The starting design was an 82-residue minibinder that sat against DinB, a damage-inducible protein from Chloroflexota, using its first and third helices and its C-terminal tail. The structures and binding outcomes here are all computer predictions, not measurements.

Target: MKPTDTLTTLFSHNLWANLRLLERCVVLSSKQLDATIAGTYGSIRDTLQHIVTGEQLYFSLISTGQRYDRPEDAPPMKLAEMMESLRTTGAGLIEWAPKVQADDTFQDDWDGTLLDVPKTIILTQAINHATEHRAQIMAILTQLGIQPPELDGWTYFAEQER

Starting binder: STMTPQEQAESELRRLQRTFRRVVRQGNGEPPKEPFKAAQVRAMLDAVARLVDAGRYREAIALAEDAGQQLLILKFRVDYGS

Structure prediction before any mutation:
């Protein structure tokens, strides 16, 4: 694995982890995709969609400073469409995250007052949000008797070394 | 500011209540997203209202500041994902 900066490594792992999880999920039945357990966001299917939709928003905020919201009336994504979206937004975050400066902001409308929000918080949220929800999906897979994929930084490192 | 403590407390309460209603509407159609935080904020705003009704305006202002912090957390979770 070639040395690189921290943000490139974090977001490269994030894309790898998302795609690795989706590859496991594409072979699940519809019933398995609709499974959930108490204390999680929702079903595997809904949680995957939530990861994808969140990343679309975070990438838009990082790259343009503006929201992108998937339309409410858009049809549910198929898992293949989710992978395509993550390839796009994941590659975008890998490129754009290292360009964020400590004092870069986007503006939030806090009930008529503009609040400057550091872009570094969106970088933090993007990693934590995806990590939390991947873990919830892995817990559901375990409950179903399906061995979850290994998504930790050590597995990522080992696969880059081959 | 020339606002009395009563005017300040009432103004802050109305502002927070308006924002809270907007935030919970953005999650409409399903059970509230972040139900524990939303319940916390609702309880705090109800407590601010009781302090205002009792004429305890400086206490209402202090509690409204704390409620505003919790509402900001709720708003960001709803608007930017959690």
């Amino acid at each position: 694995m070639k040395p690189t900066d921290t943000l490139t490594t974090l977001f490269s792992h994030n894309l790898w982890a998302n795609l690795r999880l989706l590859e496991r999920c594409v072979v699940l039945s519809s019933k398995q995709l609709d499974a959930t357990i108490a204390g999680t966001y929702g079903s595997i299917r809904d949680t995957l969609q939530h990861i994808v939709t969140g990343e679309q928003l975070y990438f838009s905020l990082i790259s343009t400073g503006q929201r992108y919201d998937r339309p409410e009336d858009a049809p549910p994504m198929k898992l293949a469409e989710m992978m395509e979206s993550l390839r796009t937004t994941g590659a975008g975050l890998i490129e754009w995250a290292p360009k964020v400066q400590a004092d870069d902001t986007f503006q939030d409308d806090w009930d008529g007052t503009l609040l400057d929000v550091p872009k570094t918080i969106i970088l933090t949220q993007a990693i934590n949000h995806a990590t939390e929800h991947r873990a919830q999906i892995m817990a559901i897979l375990t409950q179903l008797g399906i061995q979850p994929p290994e998504l930790d930084g050590w597995t990522y490192f080992a696969e880059q070394e081959r | 500011s020339t606002m009395t403590p009563q005017e300040q407390a009432e103004s802050e309460l109305r502002r927070l209540q308006r924002t809270f209603r907007r935030v919970v509407r953005q999650g409409n159609g399903e059970p509230p997203k972040e139900p524990f935080k939303a319940a916390q904020v609702r309880a705090m705003l109800d407590a601010v209202a009781r302090l205002v009704d009792a004429g305890r305006y400086r206490e209402a202002i202090a509690l409204a500041e704390d409620a505003g912090q919790q509402l900001l957390i709720l708003k960001f979770r709803v608007d930017y994902g959690s």

On the binder's first helix, R18 and R22 formed salt bridges with target D111. Binder T19, L71, L72 and K75 gathered around W110, on a target strand. Further along the third helix, binder F76 and Y80 met a largely hydrophobic patch beside target D108, and the tail's backbone hydrogen-bonded to target Q125 and H133.

The first step combined R22F, F76L and Y80F. R22 had paired with target D111, F76 had rested on target D108, L115 and V117, and Y80 had hydrogen-bonded to D108. Once these were made, the binder was predicted to grip more loosely than its parent, the starting design. F22 made no steady contact, L76 only grazed its neighbours, and F80 kept its packing but lacked the hydroxyl for D108. Any of these losses could have mattered.

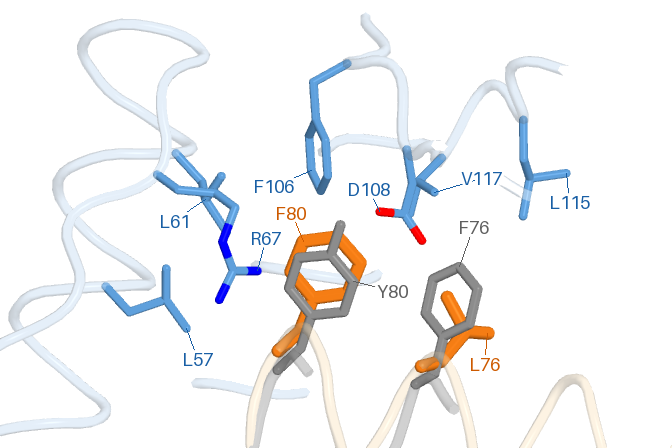
Y80F and F76L near target L61, F106, D108 and V117, with old side chains gray, new ones orange and target residues blue. Dashes in these pictures mark polar contacts in a single prediction; some don't hold up in repeat predictions, and the text doesn't count them.

Next came R15P and K75M. R15 had brushed target W110 and D111, while K75 had a salt bridge to target D108, a hydrogen bond to the D109 backbone and contact with W110. With both in the binder, predicted affinity fell. M75 kept only W110, which binder L71 no longer reached. Losing the lysine's polar contacts probably hurt, and proline may have distorted the first helix.

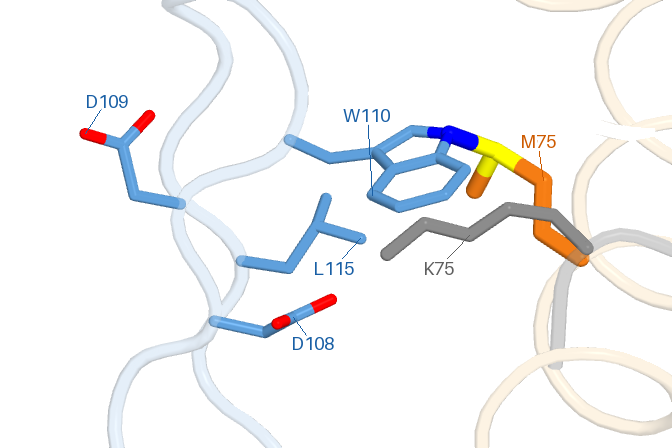
K75M beside target D108, D109 and W110.

The third step paired T19I with K75H. T19 had touched target W110 and hydrogen-bonded to D111, and K75 had spanned target D108 through W110. Following these mutations, the modelled complex was more stable, and this became the parent. I19 lay against W110 and D111, while H75 hydrogen-bonded to D108 and packed against both it and W110. Closer packing with a polar link retained may explain the gain.

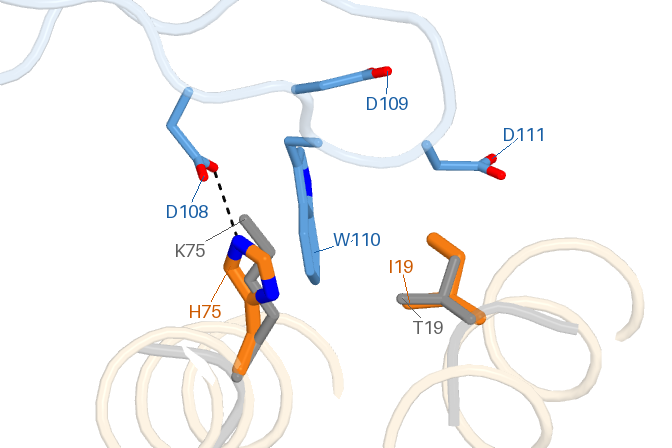
K75H and T19I with target D108, W110 and D111.

L71F, D79N and Y80L followed. L71 had touched target W110, the D79 backbone had bonded to target R67, and Y80 had nestled among target L57, L61, F106 and D108. There was reason to expect weaker binding. F71 and N79 preserved their contacts, but L80 kept only a backbone bond to target Y58, and binder H75 and F76 lost some packing. Leucine was probably too small to replace the ring.

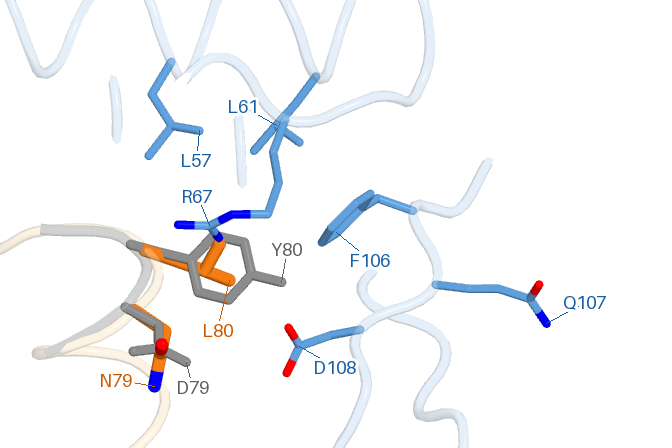
Y80L and D79N near target L57, L61, R67 and F106.

Step five combined I19Y and L72V, both at residues touching target W110, with Y80L at the hydrophobic patch. This variant's predicted binding fell far short of the parent's, and it had no reliable placement on the target. Y80L had not abolished the pose before, so a bulky Y19 or a shortened V72 may have added to the damage.

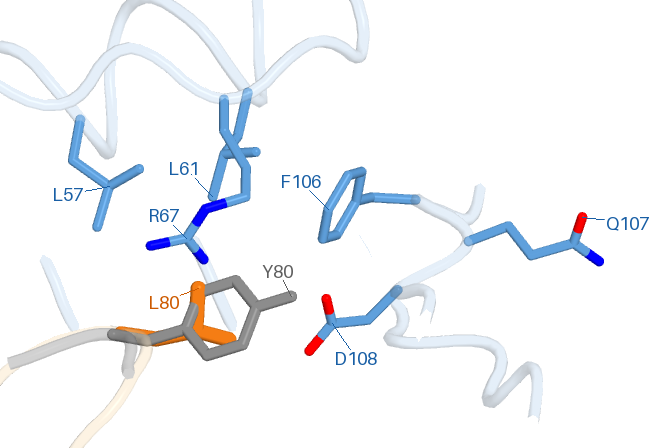
Y80L with target L57, L61, F106 and D108.

Then came R15Q, F76K and S82N. R15 had been marginal, F76 had covered target D108, L115 and V117, and the S82 backbone had bonded to target H133. Relative to the parent, this variant was predicted to bind far worse. Again no trustworthy pose emerged. A charge against hydrophobic side chains makes K76 a suspect, though it was not tested alone.

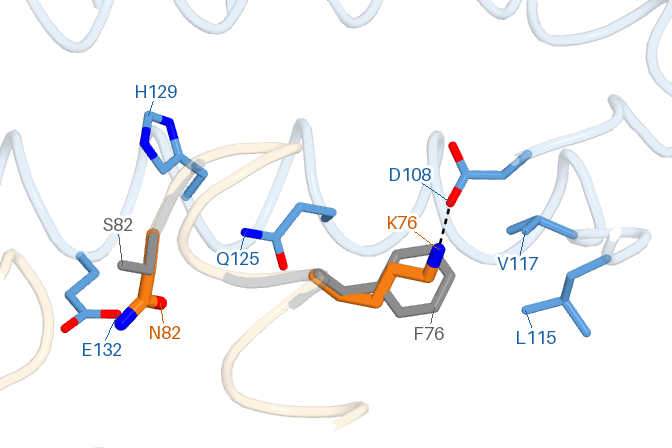
S82N and F76K near target L115, V117, Q125 and H129.

Step seven made R18S and G68F. R18 had formed a salt bridge with target D111, and G68, on the third helix, had scarcely reached target W110. The modelled grip loosened. F68 did pack against W110, but S18 had no steady partner, suggesting that the added packing could not repay the lost charge pair.

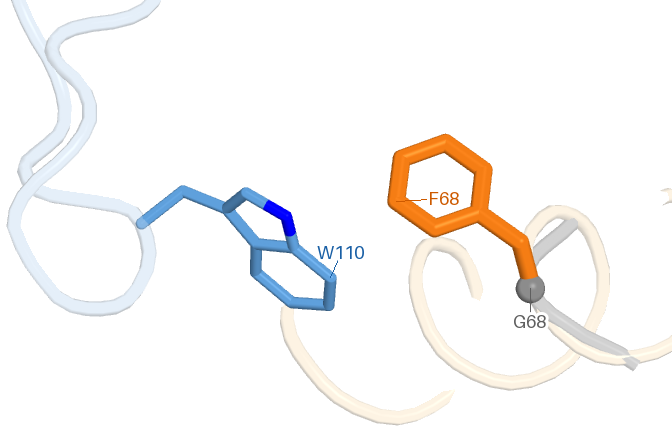
G68F beside target W110.

F20L, V41I and A47D changed residues on the first two helices that had no steady contact with the target. With them in place, predicted affinity held about level, and the parent was retained. The replacements made no steady contacts either, which probably explains the indifference.

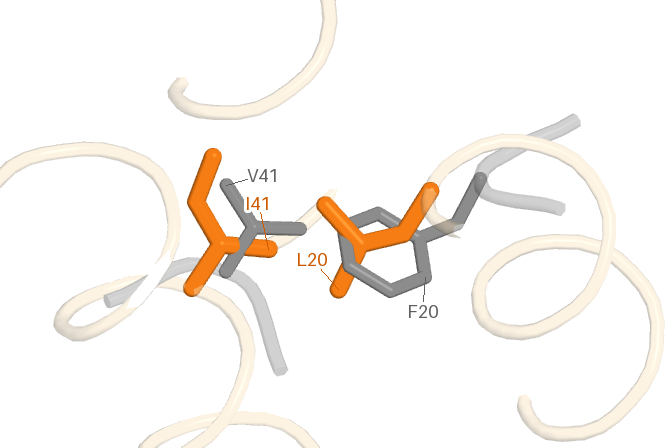
F20L and V41I, with no target residue close enough to be drawn.

Step nine joined L72R to D79N. L72 had leaned on target W110, and D79 had reached target R67 through its backbone. The resulting complex was computed to be more stable and became the parent. R72 kept W110 and added a salt bridge to target D108, although binder F76 lost target L115. Arginine plausibly suits this spot because its long stem can lie on the ring while its tip reaches the acid. N79 kept the backbone bond and removed a negative charge near D108, which may also have helped.

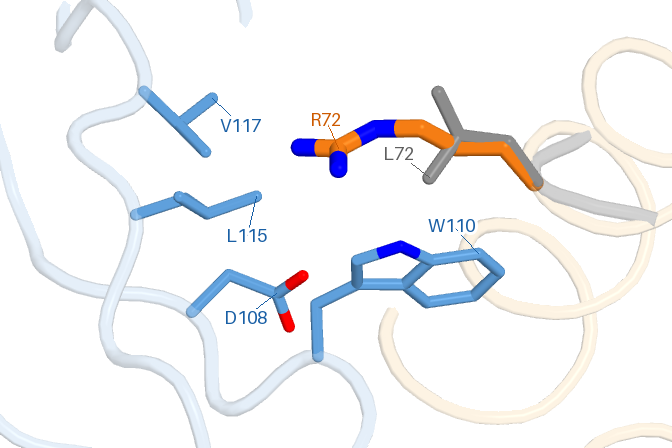
L72R with target D108, W110, L115 and V117.

Q26E and E30K altered the first helix and the loop after it, where neither old residue had a lasting target contact. Binding was expected to be neither stronger nor weaker, and the parent stayed. Neither new charge found a steady partner.

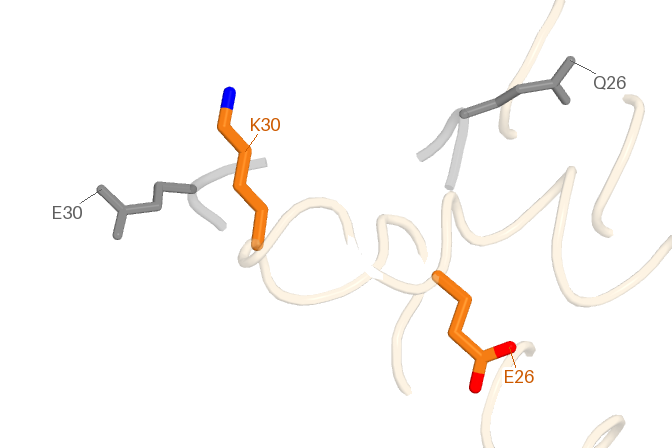
E30K and Q26E, with the old binder laid onto the new pose and no target residue near enough to be drawn.

The eleventh step brought P31D in that loop, P35R in the second helix and Q69R in the third, all at positions without steady target contact. This variant outperformed the parent in predicted binding and replaced it. D31 now lay against target Y41, binder P32 met target T40, and binder K33 formed a salt bridge with target E132. R35 and R69 made no steady contacts themselves. Removing two prolines may have let this segment settle against the target.

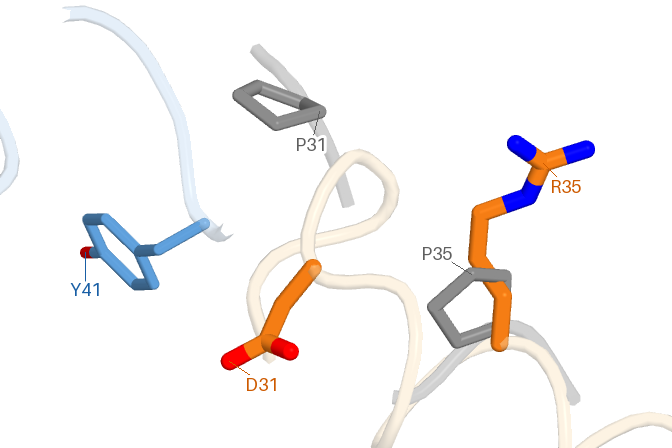
P31D and P35R near target Y41, with the old binder laid onto the new pose.

R72E and F76L came next. R72 had engaged target D108 and W110, and F76 had covered target D108 and V117. Compared with the parent, the variant was expected to bind worse. E72 still touched W110 but put an acid where the salt bridge had been, and L76 only skimmed D108. Both charge and size plausibly counted.

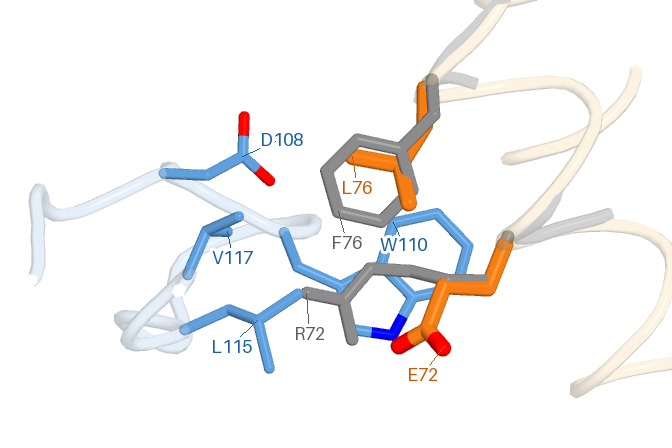
R72E and F76L with target D108, W110 and V117.

Step thirteen made P32V, R72H and F76R. P32 had rested on target G39 and T40, R72 had paired with target D108, and F76 had reached target V117. The binder was then predicted to hold on more loosely. V32 lost its contacts and H72 kept only target W110. R76 took over the salt bridge to D108 but gave up V117, so moving the charge apparently could not offset the lost packing.

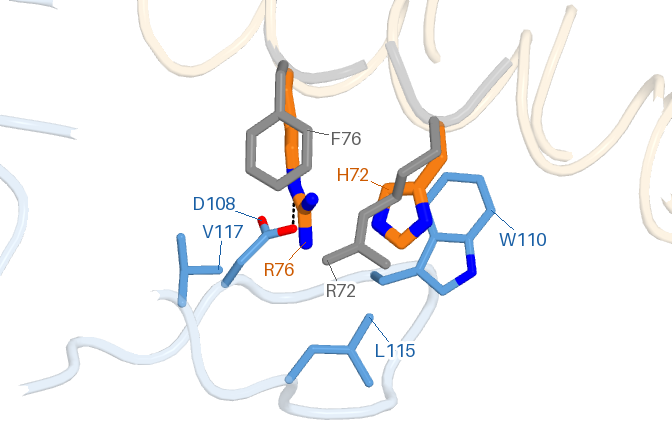
R72H and F76R near target D108, W110 and V117.

Y80F and S82Y changed the C-terminal end, where Y80 had hydrogen-bonded to target D108 and the S82 backbone to target H133. Predicted affinity fell sharply. F80 kept its packing without the D108 bond, and Y82 added a backbone bond to target H50. Further away, binder R15 lost a salt bridge to target D111, and binder D31 and P32 lost target Y41 and T40. The missing hydroxyl or the bulkier tail may have shifted the whole binder.

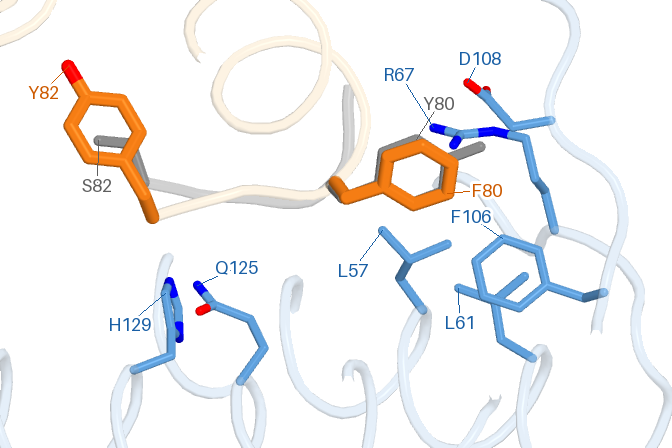
Y80F and S82Y with target L61, F106, D108 and H129.

Step fifteen combined E30T, H75F and F76Y. E30 had grazed target Y41, H75 had hydrogen-bonded to target D108, and F76 had lain on D108 and V117. The modelled complex was less stable. T30 changed little, F75 packed without the hydrogen bond, and Y76 made only glancing contact. Binder N28 gained a hydrogen bond to Y41, but binder R72 lost its salt bridge. Weakened contacts around D108 seem the likeliest cause.

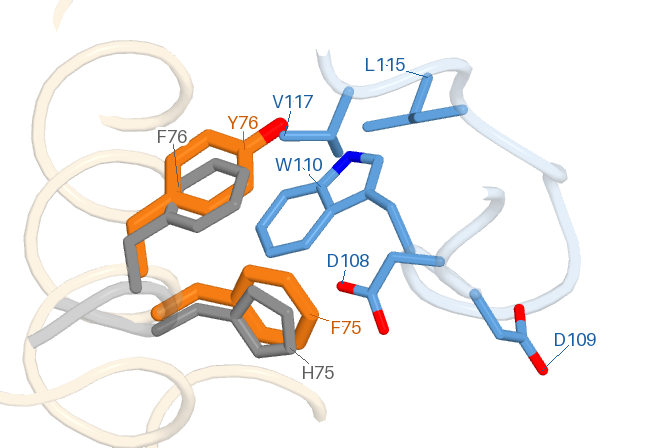
H75F and F76Y near target D108, W110 and V117.

The best design was the one from step eleven, carrying T19I, P31D, P35R, Q69R, L72R, K75H and D79N. It was predicted to bind far better than the start, with a confidently modelled interface.

Final binder: STMTPQEQAESELRRLQRIFRRVVRQGNGEDPKERFKAAQVRAMLDAVARLVDAGRYREAIALAEDAGRQLRILHFRVNYGS

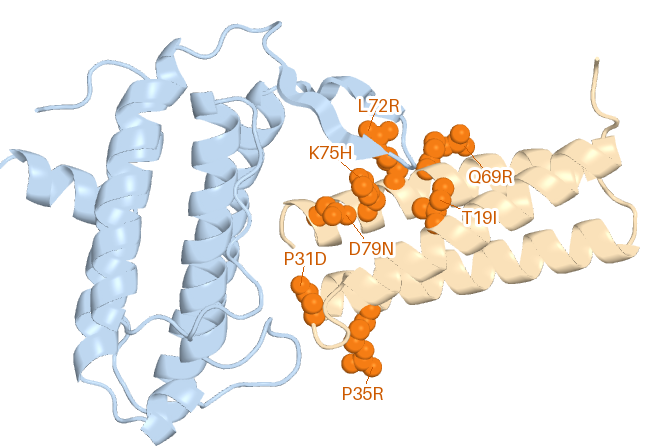
The final complex, with the target pale blue, the binder pale orange and side chains that differ from the start as orange spheres.

Since mutations always came in groups, the lessons for single positions are inferences. The predictions favored surrounding target W110 with binder I19, L71, R72 and H75, while giving the neighbouring acids polar partners. Binder arginines 15, 18 and 22 served D111, and D108 took a salt bridge from R72 and hydrogen bonds from H75 and Y80. The hydrophobic patch suited phenylalanine at binder position 76, against target V117, and tyrosine at 80, against target L57, L61 and F106. Binder residues 31 to 33 added a further foothold on target T40, Y41 and E132, and backbone bonds secured the tail.

The predictions argued against stripping the arginines facing D111, placing an acid at binder position 72 or a purely nonpolar side chain at 75, and enlarging S82. Every variant that replaced F76 or Y80 was predicted to bind worse, even with a close aromatic relative.